The target is a bacterial HTH marR-type domain-containing protein.

Target sequence: MRKSRRTPAGDALTNLMLDLFRLNSLLLTAGDRLVAPLGLTSARWQILGAIVQVERPQPVAWLARDLGGNRQNVQRIVNDLHAEGLVAFEANPHHRRAQLVVLTDKGRRAFDAAMALQMPWVNSLSEGLAVKDLQTVHRIVAALRTKLESDVEAQT

Starting minibinder sequence: SDERSFFSFFRELRKLLRAFLRYLIRDFAGDNEEDRRELREMLRQFDDSDFDHFDFPYDRLRDIIERQ

Modelled complex:
């Protein structure tokens, strides 16, 4: 099989993707350290954030899809949060087996405390970075994700 | 809001990285079955991470990509 040589853009994309894997790990580690005093991790924090952001309560399956995560793992984390009193389950009038996930008062306070820590952290991390550059990176990440997801769908 | 933007970026980044690993497994499906197996294991670990830190094998991924 003959291999094609990568174009300069292809080389740049390859390096970018490798850097994004490293960045992802660093951000999750930093998040873990930031919110550990609150009894949270990056994963628990993101799940609380997903619950907060919905206009109305949603079941675990919805939250997992929104997060791009494994349903079984998200269920396990939600169960842990429930055991710690940070979330509660409410009856779902549309689906008796798919309970709705809501924050408790304790969960709301924990999330608000995490966001209070996040604000100075991201302000410091963004020092020296131009807003236009950050917006460009955000657009590129979204565009690449769309291209890759469309390519996978077309080939299945 | 800053809150929505912060979590949106994590979701987009996670989805991108997963899609890239799936792409590598499919297109790297050439002759190196050991590399394909390693990429499948990386995807499995990535999916099982629960959006938390795990020791992603960055150097191993780099080596596989550079052999193309």

Every structure and every effect on binding described here is a computed prediction, not a measurement.

Where L13Q and R67H are made in the starting binder, predicted affinity slips. In the binder's first helix, L13 packs against target L20 and N24, whereas glutamine keeps only N24. Position 67 makes no steady contact before or after, so the lost hydrophobic packing is the likelier cause. The starting design is retained.

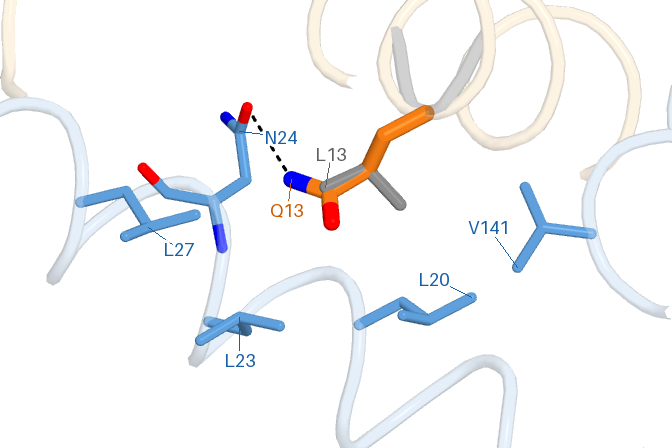
Binder substitution L13Q near target L20 and N24, with the old side chain gray, the new one orange and target residues blue. Here and below, any dashes link polar atoms that lie close in one sampled model; the description keeps to bonds found in a majority of the models.

Putting L17F and D50E into the binder lowers predicted affinity sharply. The first-helix phenylalanine meets the same target residues as the leucine, L20, F21 and N24, while E50 in a loop gains contact with target G69 and N70. Binder L16 and F20 lose some packing, suggesting that the ring crowds the helix. Neither substitution is kept.

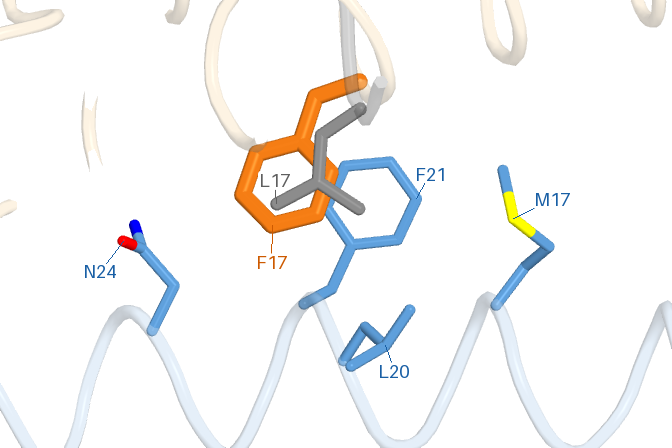
L17F beside target M17, L20, F21 and N24.

Carrying F20Y and H53A, the candidate is probably a stronger binder than the starting design. Tyrosine preserves the first helix's packing on target M17, F21 and L148. At loop position 53, a hydrogen bond to target T29 gives way to alanine packing on L28 and T29. Either change could be responsible, and this candidate becomes the best design so far.

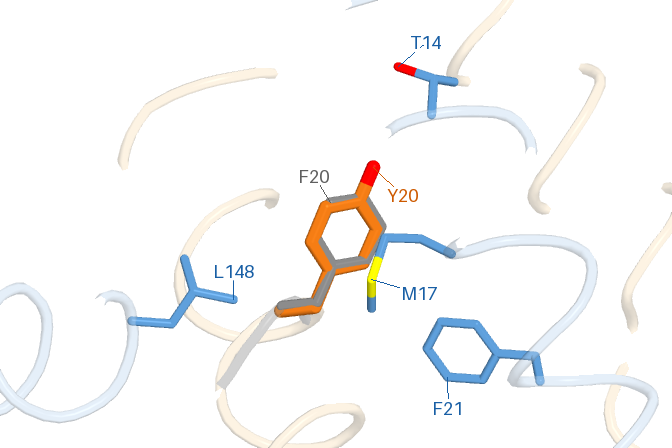
F20Y among target T14, M17, F21 and L148.

With L16M and L61I, predicted affinity drops far below that of the best design so far. In the first helix, L16 sits against target M17, V141, L144 and R145, and methionine extends to L20 and L148 as well. In the third helix, isoleucine at 61 keeps target L18 but loses F21. Poorer shape matching at either site may outweigh the added contacts, and the pair is discarded.

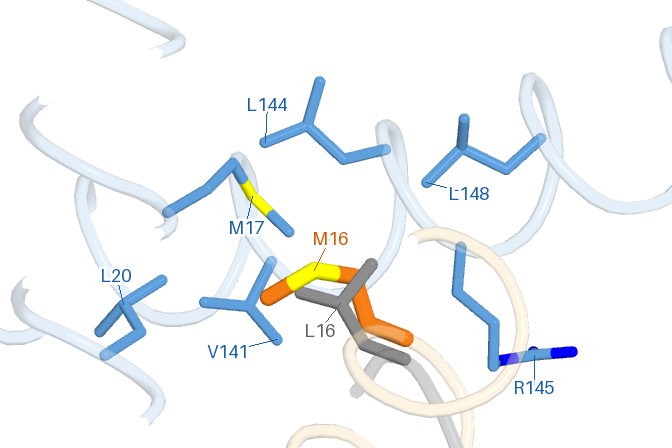
L16M among target M17, L20, V141, L144, R145 and L148.

When F10L and S49N enter the binder, predicted affinity rises. Leucine packs on target L27 and Q46 just as phenylalanine does, so this first-helix site appears not to need a ring. Second-helix position 49 goes from grazing target N73 to no steady contact. These contacts do not explain the gain, but both substitutions are carried forward.

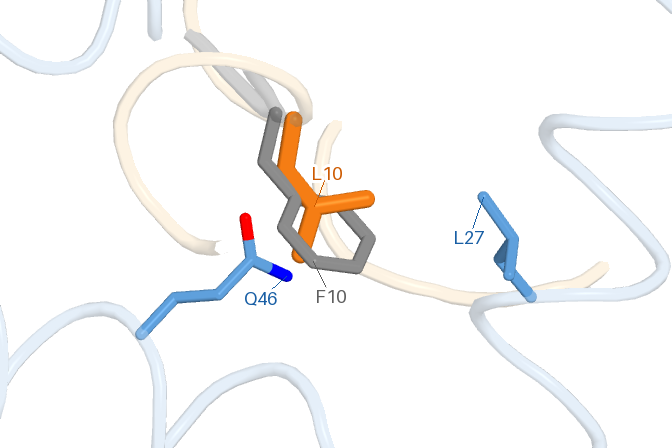
F10L beside target L27 and Q46.

A candidate carrying D47E and Q68E probably binds no differently from the best design so far. Second-helix position 47 loses its backbone hydrogen bond to target N73. At the binder's C terminus, a backbone hydrogen bond to target R2 is replaced by a salt bridge with K3. The changes may offset each other or matter little, and neither is adopted.

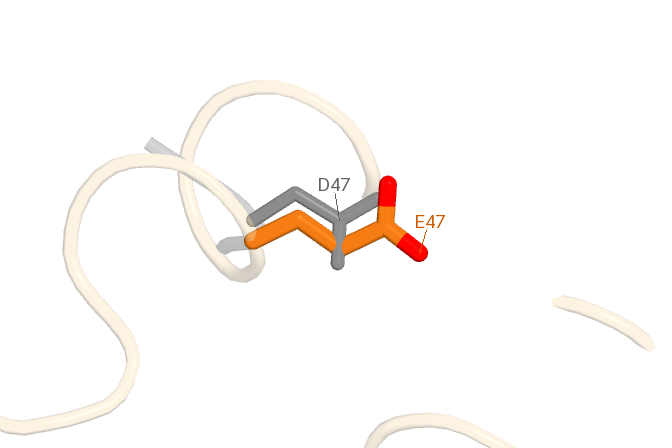
D47E, with no target residue close enough to be drawn.

Where F7L and R26M are made in the first helix, predicted affinity is preserved. Leucine at 7 keeps target W45, Q46 and F111 but no longer reaches G49 or M115, and methionine at 26 loses the arginine's contact with target V152. Binder F6 and F9 gain packing on target L27, which may compensate. The best design so far is unchanged.

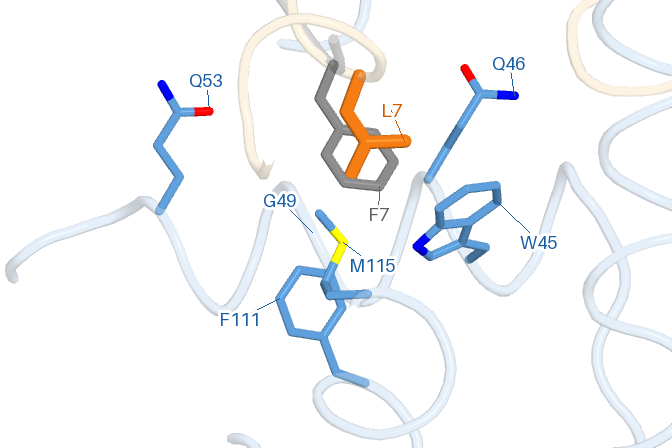
F7L near target W45, Q46, G49, F111 and M115.

With A19D and F51L in the binder, predicted affinity holds. First-helix D19 still packs on target L148, although its charge lies near the like charge of E149. At loop position 51, leucine keeps target A43 and I47, trading L67, G69 and V74 for I77 and a backbone hydrogen bond to Q46. This hydrophobic patch seems to accept either side chain, but the pair is not kept.

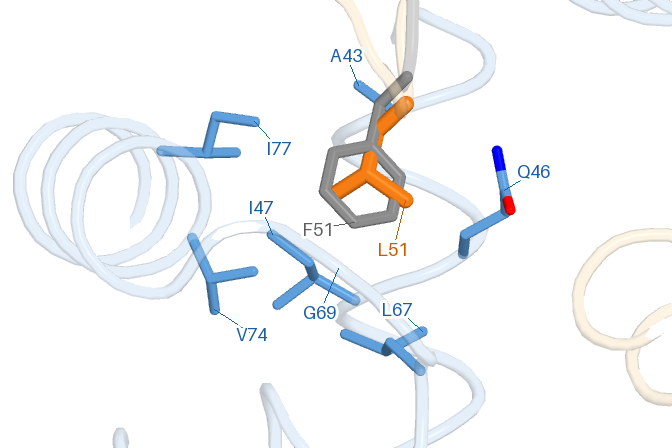
F51L among target A43, Q46, I47, L67, V74 and I77.

Carrying L21N and D47H, the candidate is probably weaker than the best design so far and is set aside. First-helix position 21 still touches target F21, but an amide is a poorer partner than leucine for an aromatic ring. H47 exchanges the backbone hydrogen bond to target N73 for packing and a hydrogen bond with N70. The lost hydrophobic character is a plausible, unisolated cause.

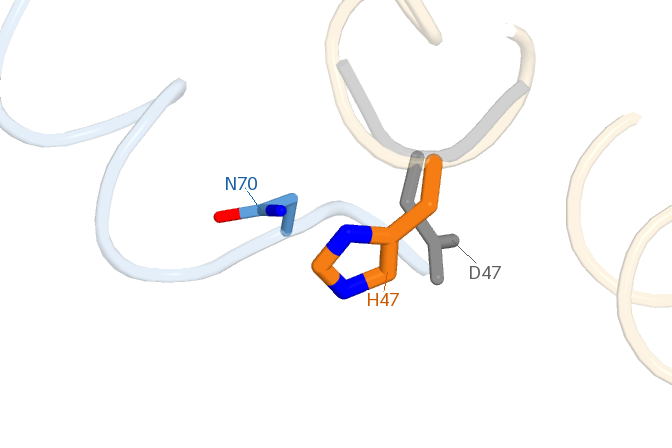
D47H beside target N70.

Where F9N and D47L are made, predicted affinity falls. In the first helix, F9 packs on target H138 and V141, while asparagine offers only a hydrogen bond to H138. L47 retains the backbone hydrogen bond to target N73, which points toward the missing ring as the cost. Both substitutions are dropped.

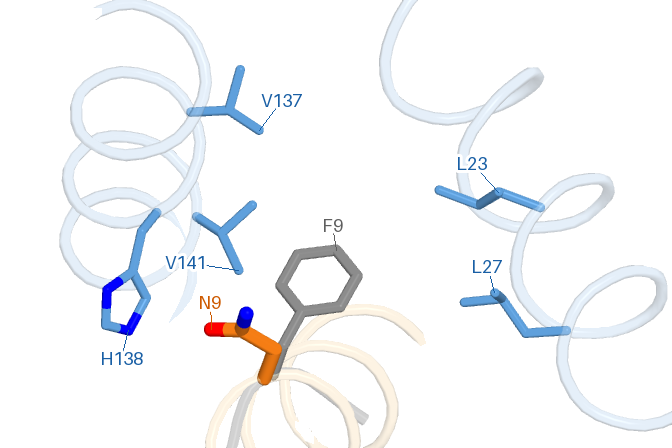
F9N near target L23, L27, H138 and V141.

Introducing R11V and D48E leaves predicted affinity about the same. First-helix valine keeps contact with target L67 but gives up the arginine's salt bridge and hydrogen bond with D66. Second-helix E48 gains a backbone hydrogen bond to target N73. The salt bridge thus appears dispensable, at least in this pairing, and the best design so far stands.

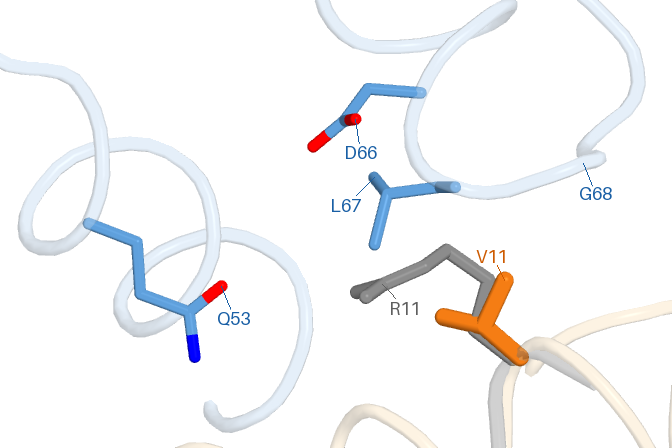
R11V near target Q53, D66, L67 and G68.

With Y58F and E66Y in its third helix, the candidate probably binds as well as the best design so far. Removing the hydroxyl at 58 ends a hydrogen bond to target R22, but the ring packs on R22 and F21. Y66 replaces a salt bridge to target R6 with packing on T14 and a hydrogen bond to N15. These exchanges may balance, and neither is retained.

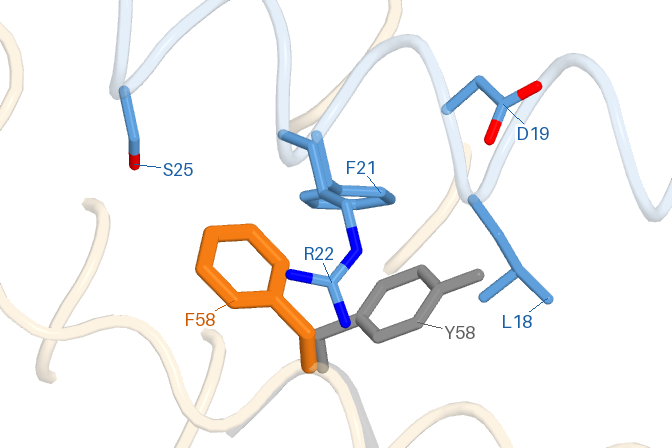
Y58F near target L18, F21 and R22.

Where F6A and L16Y are made, predicted affinity falls steeply. Near the start of the first helix, alanine loses the ring's packing on target W45, W121 and V122, touching M115 and Q118 instead. Tyrosine at 16 loses target V141 and reaches L20 and L148, while binder F7 and F9 also shed contacts. Too little bulk at 6 and too much at 16 may both contribute, and the candidate is discarded.

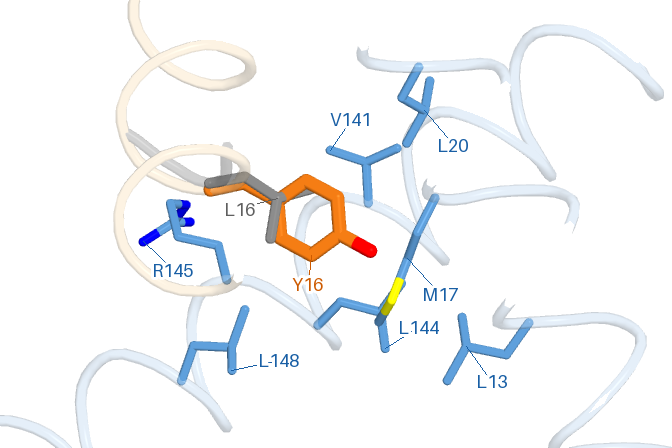
L16Y among target M17, L20, V141, L144, R145 and L148.

Putting R11V and L16E into the binder causes a large drop in predicted affinity. V11 again keeps only target L67, and glutamate at 16 scarcely reaches the target residues that leucine packs against. Because R11V is tolerated alongside D48E, the likely cause is a charge placed at the largely hydrophobic site around target M17, V141 and L144. Neither substitution is kept.

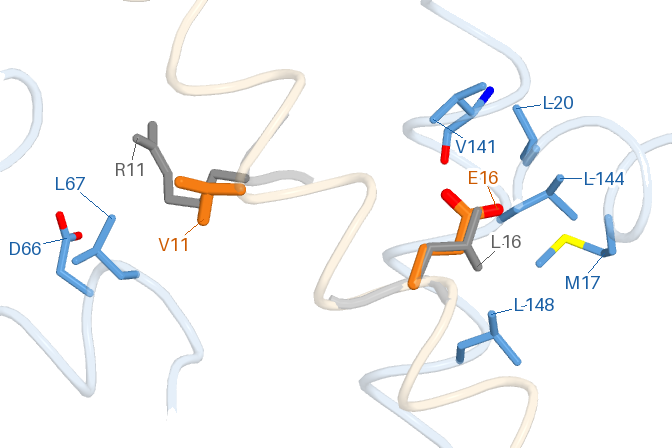
L16E and R11V near target M17, L20, D66, L67, V141 and L144.

Carrying F6Y and Y58V, the candidate is probably stronger than the best design so far and replaces it. Y6 keeps an aromatic ring against target W45 and W121, though it loses V122. V58 gives up the hydrogen bond to target R22 but packs on both R22 and L18, and binder F9 gains target L27. Better hydrophobic fit may explain the gain, which cannot be assigned to either substitution alone.

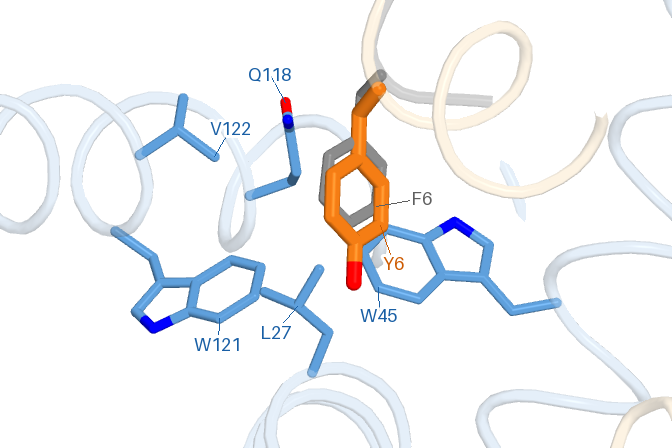
F6Y near target L27, W45, Q118, W121 and V122.

Where L16Y and Q68V are made, predicted affinity declines. Tyrosine at 16 gains target L20 and L148 but loses V141 and R145. Terminal position 68 hardly meets the target with either side chain, so the bulky ring is the probable cause, consistent with the other losses involving position 16. The pair is dropped.

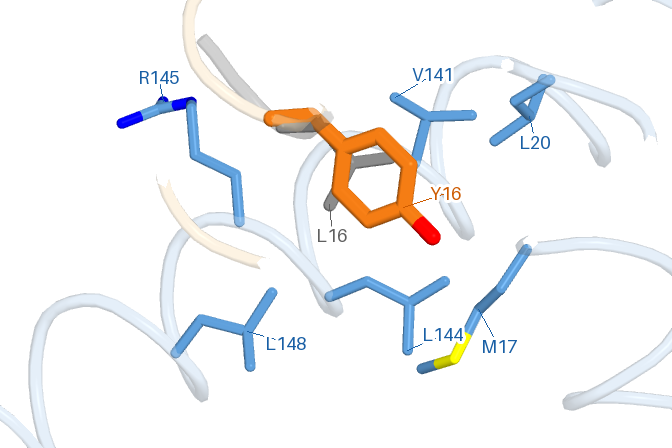
L16Y near target M17, L20, V141, L144, R145 and L148.

With F51L and I65V in the binder, predicted affinity holds. L51 keeps target A43, I47 and I77 and forms a backbone hydrogen bond to Q46, but loses L67, G69 and V74. Third-helix V65 keeps target T14, adding packing on L18 and a backbone hydrogen bond to R6. Smaller hydrophobic side chains appear tolerated here, and neither is adopted.

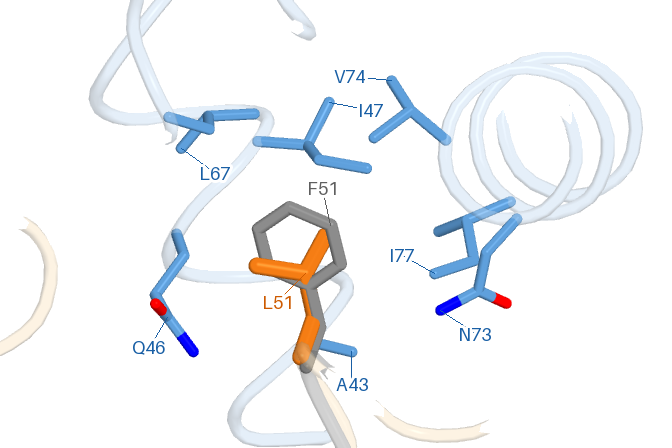
F51L among target A43, Q46, I47, L67, V74 and I77.

The best design overall carries F6Y, F10L, F20Y, S49N, H53A and Y58V. Its interface is modelled with confidence, and it is predicted to bind far better than the starting design.

Final minibinder sequence: SDERSYFSFLRELRKLLRAYLRYLIRDFAGDNEEDRRELREMLRQFDDNDFDAFDFPVDRLRDIIERQ

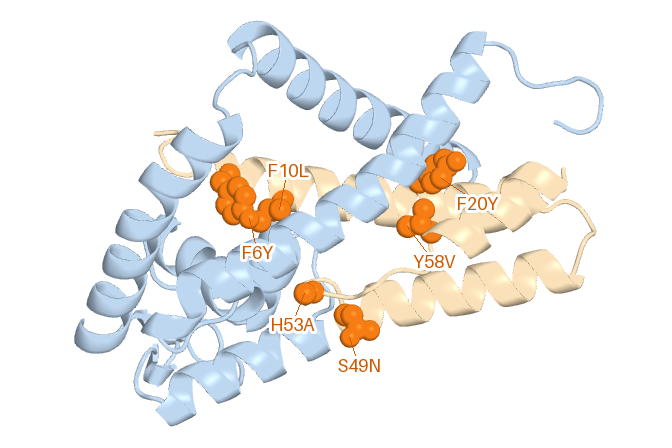
The final complex, with the target pale blue, the binder pale orange and side chains that differ from the start as orange spheres.

The predictions favor a first helix with a closely fitted hydrophobic face, although every substitution is assessed in a pair. The clearest preference is for leucine at binder position 16, against target M17, V141 and L144, since candidates with methionine, tyrosine or glutamate there all fare worse. Leucine also appears preferred at binder positions 13, 17 and 21, along target L20, F21 and N24, and it suffices at 10. Rings are favored at 6, against target W45 and W121, and at 9, against H138 and V141, and tyrosine suits 20, beside target M17 and F21.

Beyond that helix, the predictions favor small nonpolar side chains at binder position 53, facing target L28 and T29, and at 58, facing L18 and R22, with leucine retained at 61. Binder positions 7 and 51 accept phenylalanine or leucine, and the salt bridges from 11 and 66 seem replaceable. The changes to avoid are polar or charged residues at 9, 13, 16 and 21, added bulk at 16 or 17, and probably alanine at 6.